# Nanobody variants against a Polyporales extracellular lipase

The target is an extracellular lipase from Polyporales, possibly a single domain of it.

Target sequence: MVQDGQISFYTNAFSPHCHRVHIALEETMADYTLVTIDLLKKPEWYSLKVNPAGKIPAITYGGPKHPPNEPSPDATVLVESMVIVEFLAELFPSSRLLPRDPIHRARARILVSVADSKVVDGFRGFFFAGAPADALFALFEAVQALLPPAGFAVGDGWSIADIAAAPFLVRALMLLEHEIGTYPVGEGRKALEALRGSCSMWRT

Starting nanobody, numbered sequentially along the chain: QLQLVESGGGLVQAGGSMRLSCAASGTISPMVIGWHRQAPGKQRELVAKIYGDSTYYDDSVKGRFTISRDNTKNTVYLQMNSLKVEDTAVYYCAALPGPFMAALYWGQGTQVTVSS

Here is the predicted structure of the unmutated complex.
């Protein structure tokens, strides 16, 4: 139960991938240092000292305490949002973010895989690249097909499955409501109505 | 982080013109930036948006409003012509900062009042 290593979390509040890790940190009650990375003016030290790929989220785990812009060489750097989320779930098993029942755990991982495989085409394609809404609908439909009618994705509480999907789905609904994205005005509200008409869970 | 400051609102007679400005504290070229408006008792609605050289307009303002940008000043403009009383609203600037960010920055708003 006692946290063994210190955690620094390199994040930006506007990133749905970072949002996944932030939920996991909060649900596990981890003690962590939040380090905001300005993606519009990214500091050079981030790529040089923390993550050569320059992507967020990232965490550092363990090692002696160092300033976030100069992490200890003894600390482990972890990248990829769902890799980090599963790491936190294993580090804090009392959180139950990773289901203990093997069938529930397998179902949770299936939903994670579906969400990850469709995020690029569905979310980024529609909002930032002018792609047709078809892939966005495919993301929502695929996630919906794996969800119960109400409640959490698996079991009776948050799990890695909810964490994988919720940041993208909630943000997609918000962007559609406000018509913000690289598509003609009206197409966002039209898509929102179609999604809400097909499933009551998107209405919230 | 990113801040958006609207200016240029005020009182104008119907048929008149007005130009709103949205000054950003950062580079705007990769962003989708929109102007929204909220009339009293109504929901906030998008009026116009710009991404790169592409512009998009709500049908209610098409032909009357023009959105444009000046990347060297990190500013987006809304030129409003042939104003109608129905255009009366608080006008807000919103930014979707880039492909890795999925949340909106909002300005504080500027009031536009069109008198008959």
């Amino acid at each position: 139960m006692v946290q063994d290593g210190q955690i620094s979390f390199y994040t930006n509040a506007f990133s749905p991938h970072c949002h996944r890790v932030h939920i996991a940190l909060e649900e596990t009650m981890a003690d962590y240092t939040l380090v905001t990375i300005d993606l519009l003016k990214k500091p050079e030290w981030y790529s040089l000292k923390v993550n050569p790929a320059g992507k967020i989220p990232a965490i550092t785990y363990g090692g002696p305490k160092h300033p976030p812009n100069e992490p200890s060489p003894d600390a482990t750097v972890l990248v990829e949002s769902m890799v980090i989320v599963e790491f936190l779930a294993e580090l804090f098993p009392s959180s139950r973010l990773l289901p203990r029942d093997p069938i529930h755990r397998a179902r949770a991982r299936i939903l994670v895989s579906v969400a990850d495989s469709k995020v690029v085409d569905g979310f980024r394609g529609f909002f930032f690249a002018g792609a047709p809404a078809d892939a966005l609908f495919a993301l929502f439909e695929a996630v919906q097909a794996l969800l119960p009618p109400a409640g959490f994705a698996v079991g009776d509480g948050w799990s890695i499955a909810d964490i994988a999907a919720a940041p993208f789905l909630v943000r997609a609904l918000m962007l559609l409501e406000h018509e913000i994205g690289t598509y003609p005005v009206g197409e966002g509200r039209k898509a929102l109505e179609a999604l809400r008409g097909s499933c009551s869970m998107w209405r919230t | 982080q990113l801040q958006l400051v609207e200016s240029g609102g005020g009182l104008v007679q119907a048929g008149g013109s007005m130009r709103l400005s949205c000054a950003a504290s950062g580079t705007i070229s990769p962003m989708v930036i929109g102007w929204h408006r909220q009339a009293p008792g109504k929901q906030r609605e998008l009026v116009a948006k710009i991404y790169g050289d592409s512009t998009y307009y709500d049908d209610s303002v098409k032909g009357r409003f023009t959105i444009s940008r000046d990347n060297t000043k990190n500013t987006v403009y809304l030129q409003m012509n042939s104003l109608k009383v129905e255009d009366t609203a608080v006008y807000y600037c919103a930014a979707l900062p880039g492909p890795f960010m999925a949340a909106l920055y909002w300005g504080q708003g500027t009031q536009v009042t069109v008198s008959s």

Every structure and every effect on binding described here is predicted by computation rather than measured.

## The CDR3 and CDR2 loops

Q: What happens when the nanobody takes Y57M in CDR2 together with P99G in CDR3?

A: The variant is predicted to bind far worse than the start, which remains the parent sequence. Binder Y57 only grazes target V185, while P99 rests on target F128, and the variant has no reliable modelled pose. Glycine removes the proline ring and frees the backbone, which could loosen CDR3, but the effects of the two replacements cannot be separated.

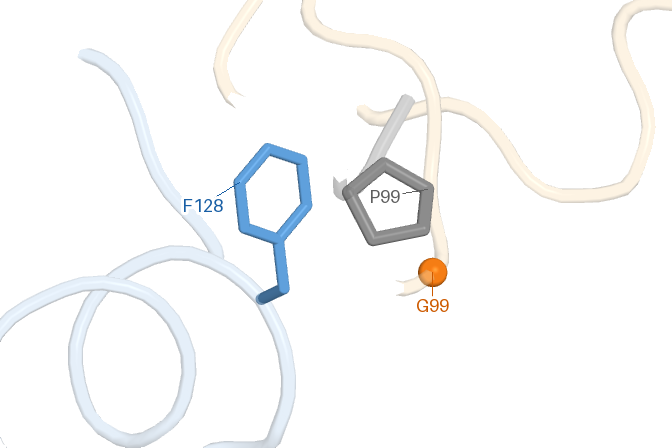
Binder P99G beside target F128, with the old side chain gray, the new one orange and the target's residues blue. Dashes in these pictures mark polar contacts in a single prediction; the description keeps to bonds found in a majority of the models.

Q: How does the CDR3 replacement M101D fare?

A: It is computed to be strongly unfavorable and is dropped. Binder M101 lies against target F14 and L39, both hydrophobic. With aspartate, the complex cannot be placed with confidence. A short, charged side chain probably gives up that packing and pays to shed its water beside a nonpolar surface.

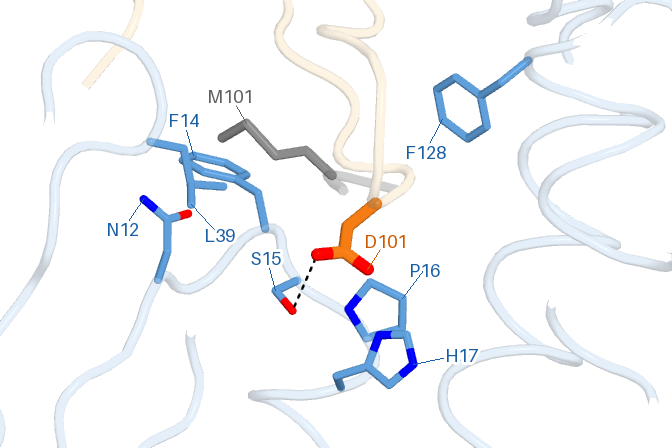
Binder M101D among target residues including F14, P16 and L39.

Q: What about a pair of aromatic side chains in CDR3, P99W and A102Y?

A: Together they are predicted to diminish binding greatly, so the parent sequence stands. There, P99 meets target F128, while A102 nestles against target P16, F123 and R171, its backbone hydrogen-bonded to R171 and to the backbone of target F14. The variant's pose is uncertain. The large rings may crowd this part of the site, though either could be responsible.

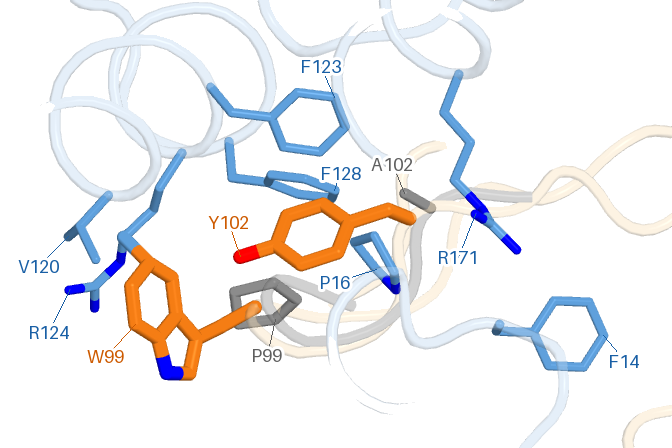
Binder A102Y and P99W with target residues including P16, F123, F128 and R171.

Q: In CDR2, what does K49I do?

A: This replacement is predicted to be severely damaging and is not kept. Binder K49 hydrogen-bonds to the backbone of target E179, G181 and Y183. Lysine's long, amine-tipped side chain suits a loop presenting carbonyl oxygens, whereas the isoleucine side chain cannot donate a hydrogen bond. That loss plausibly explains why no dependable pose emerges.

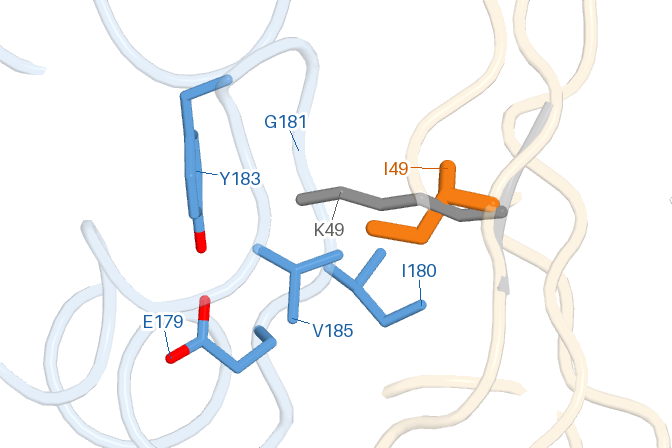
Binder K49I, laid onto the parent's pose, near target E179, G181 and Y183.

Q: What follows from combining Y56V in CDR2 with P99L in CDR3?

A: Predicted binding is much worse, and neither replacement is retained. Binder Y56 lies against target Y183 and P184, and P99 against target F128. Valine may be too short to cover the tyrosine's surface, and leucine lacks proline's backbone restraint. With paired changes and an unresolved pose, neither explanation can be singled out.

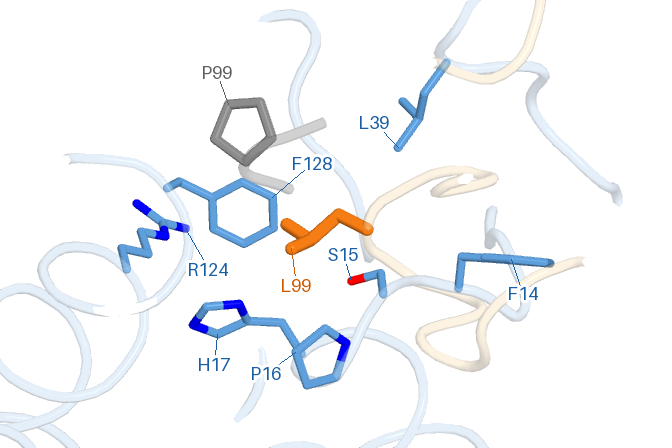
Binder P99L, overlaid on the parent's pose, with target residues including R124 and F128.

Q: And Y51M, alone in CDR2?

A: It is computed to be unfavorable, though less so than the preceding variants, and tyrosine stays. Binder Y51 leans on target T182, but the methionine's contacts cannot be reliably assigned. A flat, rigid ring may support this target loop better than a flexible chain does.

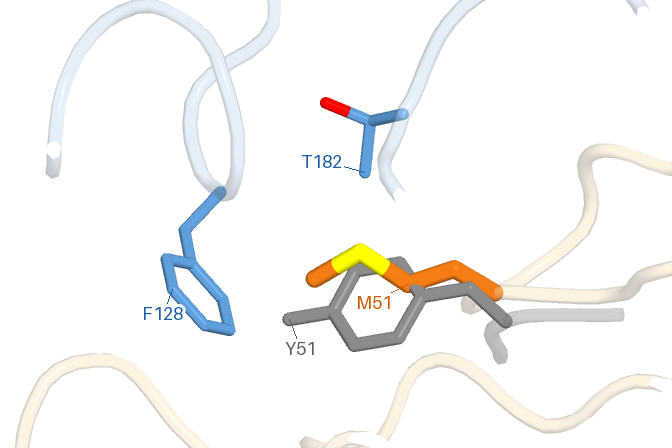
Binder Y51M beside target F128 and T182.

Q: Back in CDR3, how do P99E and M101I act together?

A: They are predicted to diminish binding sharply, leaving the parent sequence unchanged. In the parent, P99 touches target F128 and M101 touches target F14 and L39, while the variant yields no trustworthy arrangement. Glutamate would bring charge next to an aromatic ring, and branched isoleucine has less reach than methionine. Either could matter.

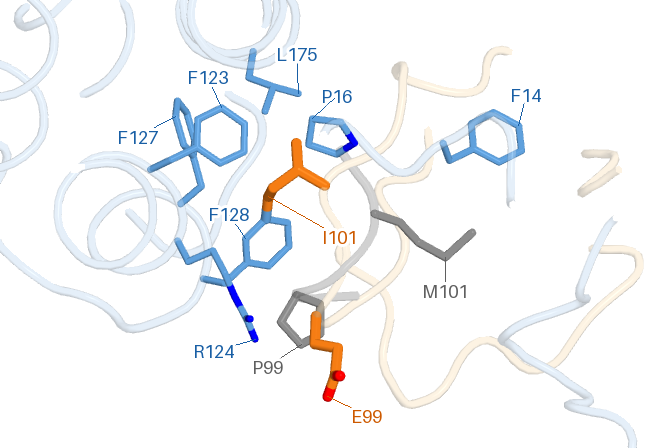
Binder M101I and P99E with target residues including F14, R124 and F128.

## CDR3 around target F14, R124 and R171

Q: What comes of removing a methyl group with A103G?

A: The replacement is predicted to be advantageous, and this variant becomes the parent sequence. Binder A103 sits against target F14, whereas G103 only brushes target F14, R171 and M174. These lighter contacts do not explain the gain. Glycine may let the loop adopt a more comfortable backbone shape beside the hydrogen bonds of binder position 102.

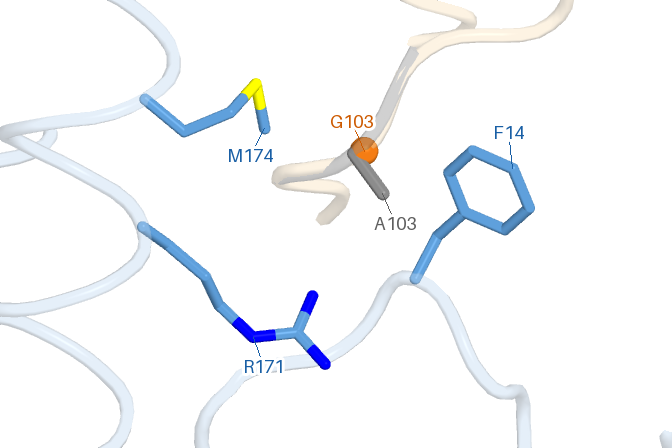
Binder A103G near target F14, R171 and M174.

Q: Next door, what is the effect of adding a hydroxyl with A102S?

A: The variant is predicted to bind far worse than the new parent sequence and is set aside. Alanine's methyl group sits among target P16, F123 and R171, and no convincing pose is found with serine. The size difference is small, so polarity is the likelier cause: a hydroxyl in largely nonpolar surroundings may lose water without finding a hydrogen-bond partner.

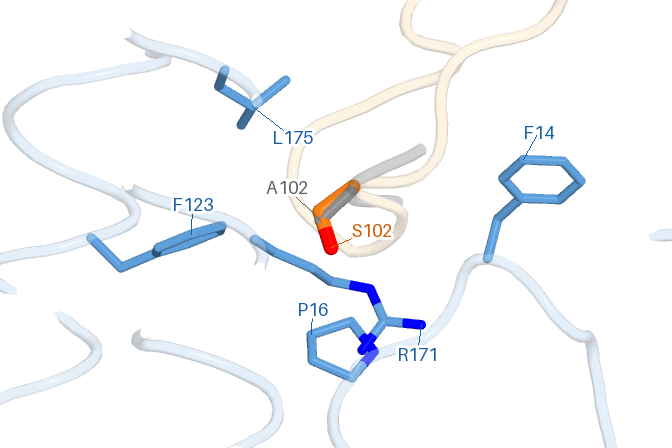
Binder A102S among target F14, P16, F123, R171 and L175.

Q: How does F100D, trading a ring for a negative charge, turn out?

A: It is predicted to boost binding, and D100 joins G103 in the parent sequence. Binder F100 rests against target R124, and D100 forms a salt bridge with that arginine. Elsewhere, binder M101 gains contact with target L40, and A102 loses its packing against target R171. Charge complementarity is a reasonable explanation. Aspartate has a positive partner here, whereas position 101 faces hydrophobic residues.

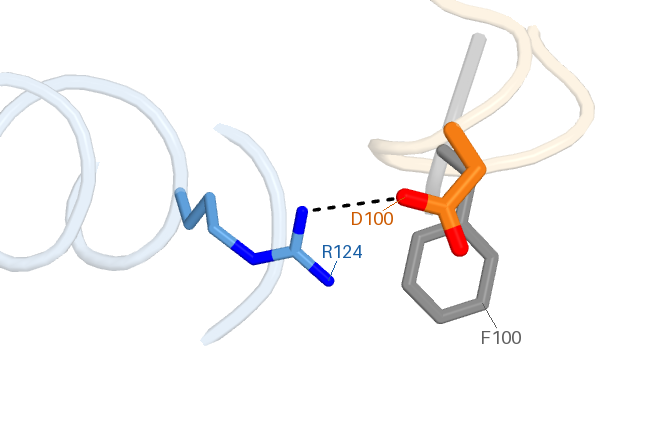
Binder F100D beside target R124.

Q: What does a larger ring do in Y105W?

A: Tryptophan is computed to be unfavorable, so Y105 is kept. Both rings lie against target F14, and binder M101 also gains contact with F14 in the variant. The contacts offer no clear reason for the decline, a reminder that added packing need not improve a prediction.

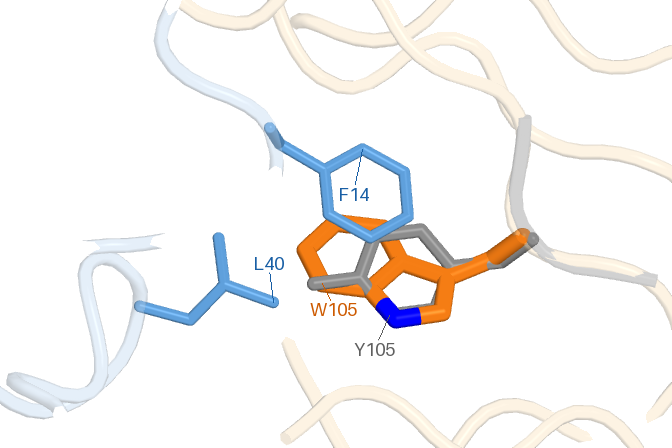
Binder Y105W with target F14 and L40.

## CDR1 and CDR3 near target I180 and F128

Q: What happens when CDR1 gains a side chain through G34V?

A: The change is predicted to be highly damaging, and glycine remains. Binder G34 makes only glancing contact with target I180, and the valine variant has no well-defined pose. There may be no room for a branched side chain here, either against the target or within the nanobody itself.

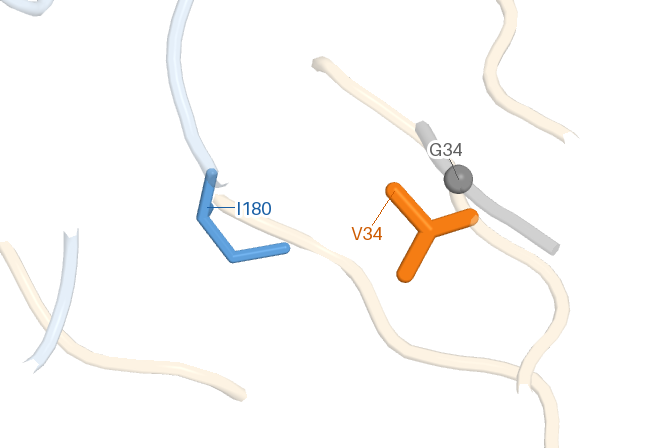
Binder G34V near target I180.

Q: What about V32I in CDR1 together with A102L in CDR3?

A: The pair is computed to be favorable, and both replacements enter the parent sequence. Binder I32 keeps valine's contacts with target I180 and G181 and also reaches F128. Binder L102 preserves the backbone hydrogen bonds to target F14 and R171 and the packing against P16 and F123, while adding packing against F128 and R171.

Nearby, binder Y51 now meets target F128, M101 meets target F14, Y56 shifts from target P184 to T182, and H36 loses its packing against target I180. Fuller hydrophobic coverage of F128 may underlie the gain, but neither replacement can be credited alone.

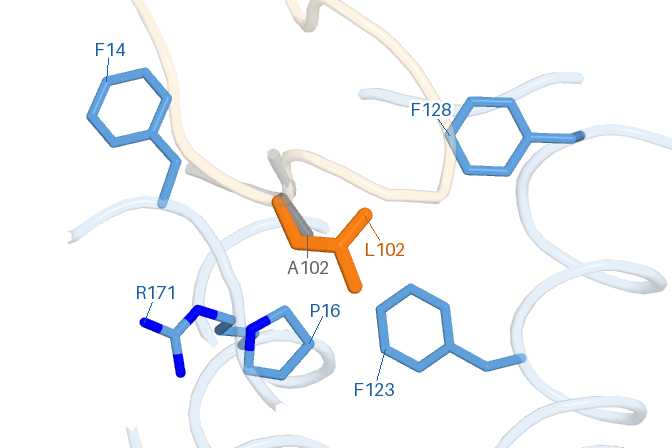
Binder A102L among target F14, P16, F123, F128 and R171.

## The target's helices and the loop facing CDR2

Q: How does the binder respond to P99I on its own?

A: It is predicted to be tolerated, with binding about unchanged, and the parent sequence keeps proline. Both P99 and I99 contact target R124 and F128, although the variant loses the salt bridge from binder D100 to R124. Neither the proline nor that bridge appears indispensable in this background. The earlier replacements at position 99 come in pairs and on a different parent, so they do not establish a need for proline.

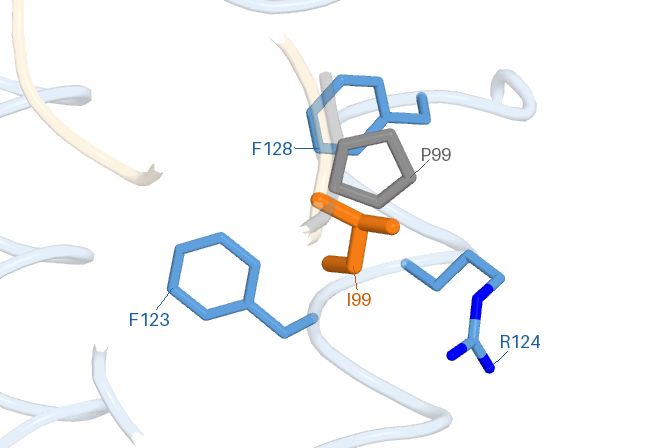
Binder P99I beside target F123, R124 and F128.

Q: Further along CDR3, what is the result of L104Y?

A: This variant is predicted to bind much worse, and leucine is retained. Binder L104 fits among target M174, L175, H178 and I180, of which tyrosine keeps only I180. Binder H36 also loses its hydrogen bond to the backbone of target H178, and Y105 loses contact with target L40. The longer, rigid side chain probably fails to fit leucine's space and disturbs the wider interface.

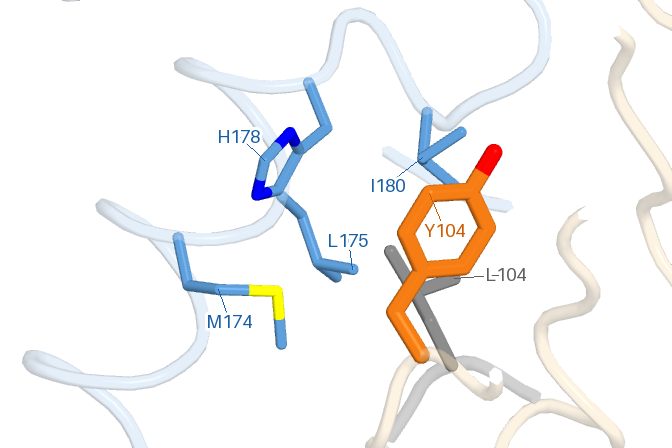
Binder L104Y with target M174, L175, H178 and I180.

Q: What do Y56K in CDR2 and L102W in CDR3 do in combination?

A: They are predicted to diminish binding and are not carried forward. Binder Y56 lies against target T182 and Y183, whereas K56 hydrogen-bonds to the T182 backbone and touches P184. Binder W102 keeps leucine's backbone hydrogen bonds and its contacts with target P16, F123 and R171, but exchanges F128 for F168.

Binder R44 also gains a backbone hydrogen bond to target R189, while Y105 parts from target L40. The lost packing on target F128 or Y183 may outweigh the new contacts, but the share of each replacement is unknown.

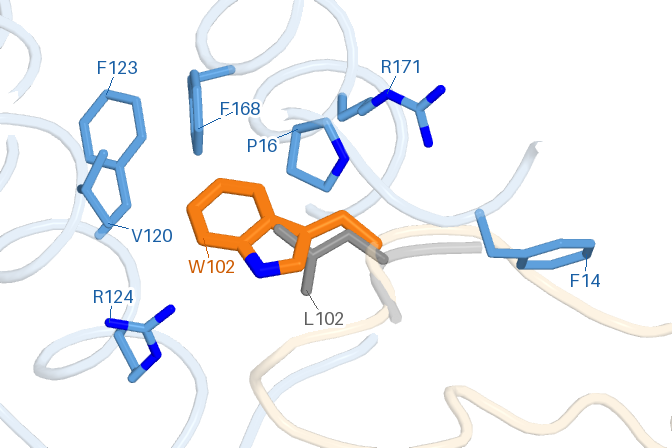
Binder L102W among target residues including P16, F123, F168 and R171.

## The whole interface

The best design of the series carries V32I, F100D, A102L and A103G. It is predicted to bind far better than the start, and its interface is modelled with confidence.

Final sequence: QLQLVESGGGLVQAGGSMRLSCAASGTISPMIIGWHRQAPGKQRELVAKIYGDSTYYDDSVKGRFTISRDNTKNTVYLQMNSLKVEDTAVYYCAALPGPDMLGLYWGQGTQVTVSS

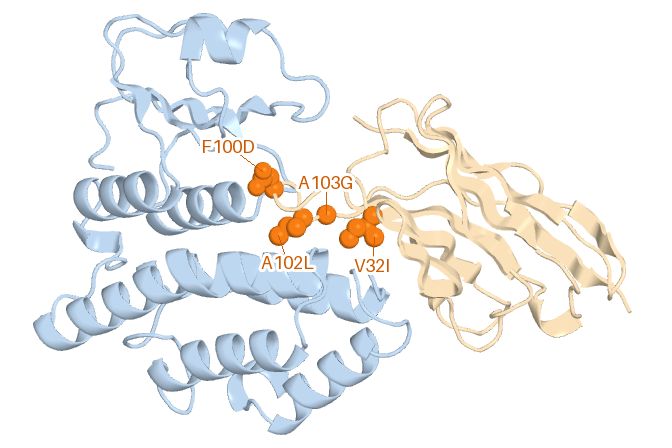
The whole final complex, with the target pale blue, the binder pale orange and the side chains that differ from the start as orange spheres.

The predictions favor a largely hydrophobic CDR3 with carefully matched side-chain sizes. Methionine at binder position 101 covers target F14, L39 and L40. Leucine at 102, favored together with isoleucine at 32, packs between target P16, F123, F128 and R171 while its backbone hydrogen-bonds to F14 and R171. Leucine at 104 fits the patch formed by target M174, L175, H178 and I180. Around these, the predictions prefer aspartate at 100 opposite target R124, glycine at 103 and tyrosine at 105, and they accept proline or isoleucine at 99.

Outside CDR3, they favor lysine at binder position 49 to hold the backbone of the target loop from E179 to Y183, tyrosine at 51 and glycine at 34. Tyrosine at 56 also lies on that loop, though its alternatives appear only in paired variants.

The predictions argue against negative charge at binder position 101, a small polar side chain at 102, loss of the amine at 49, and extra bulk at 34, 104 or 105. Aromatic rings at 102 also look unpromising, although that evidence comes only from paired replacements.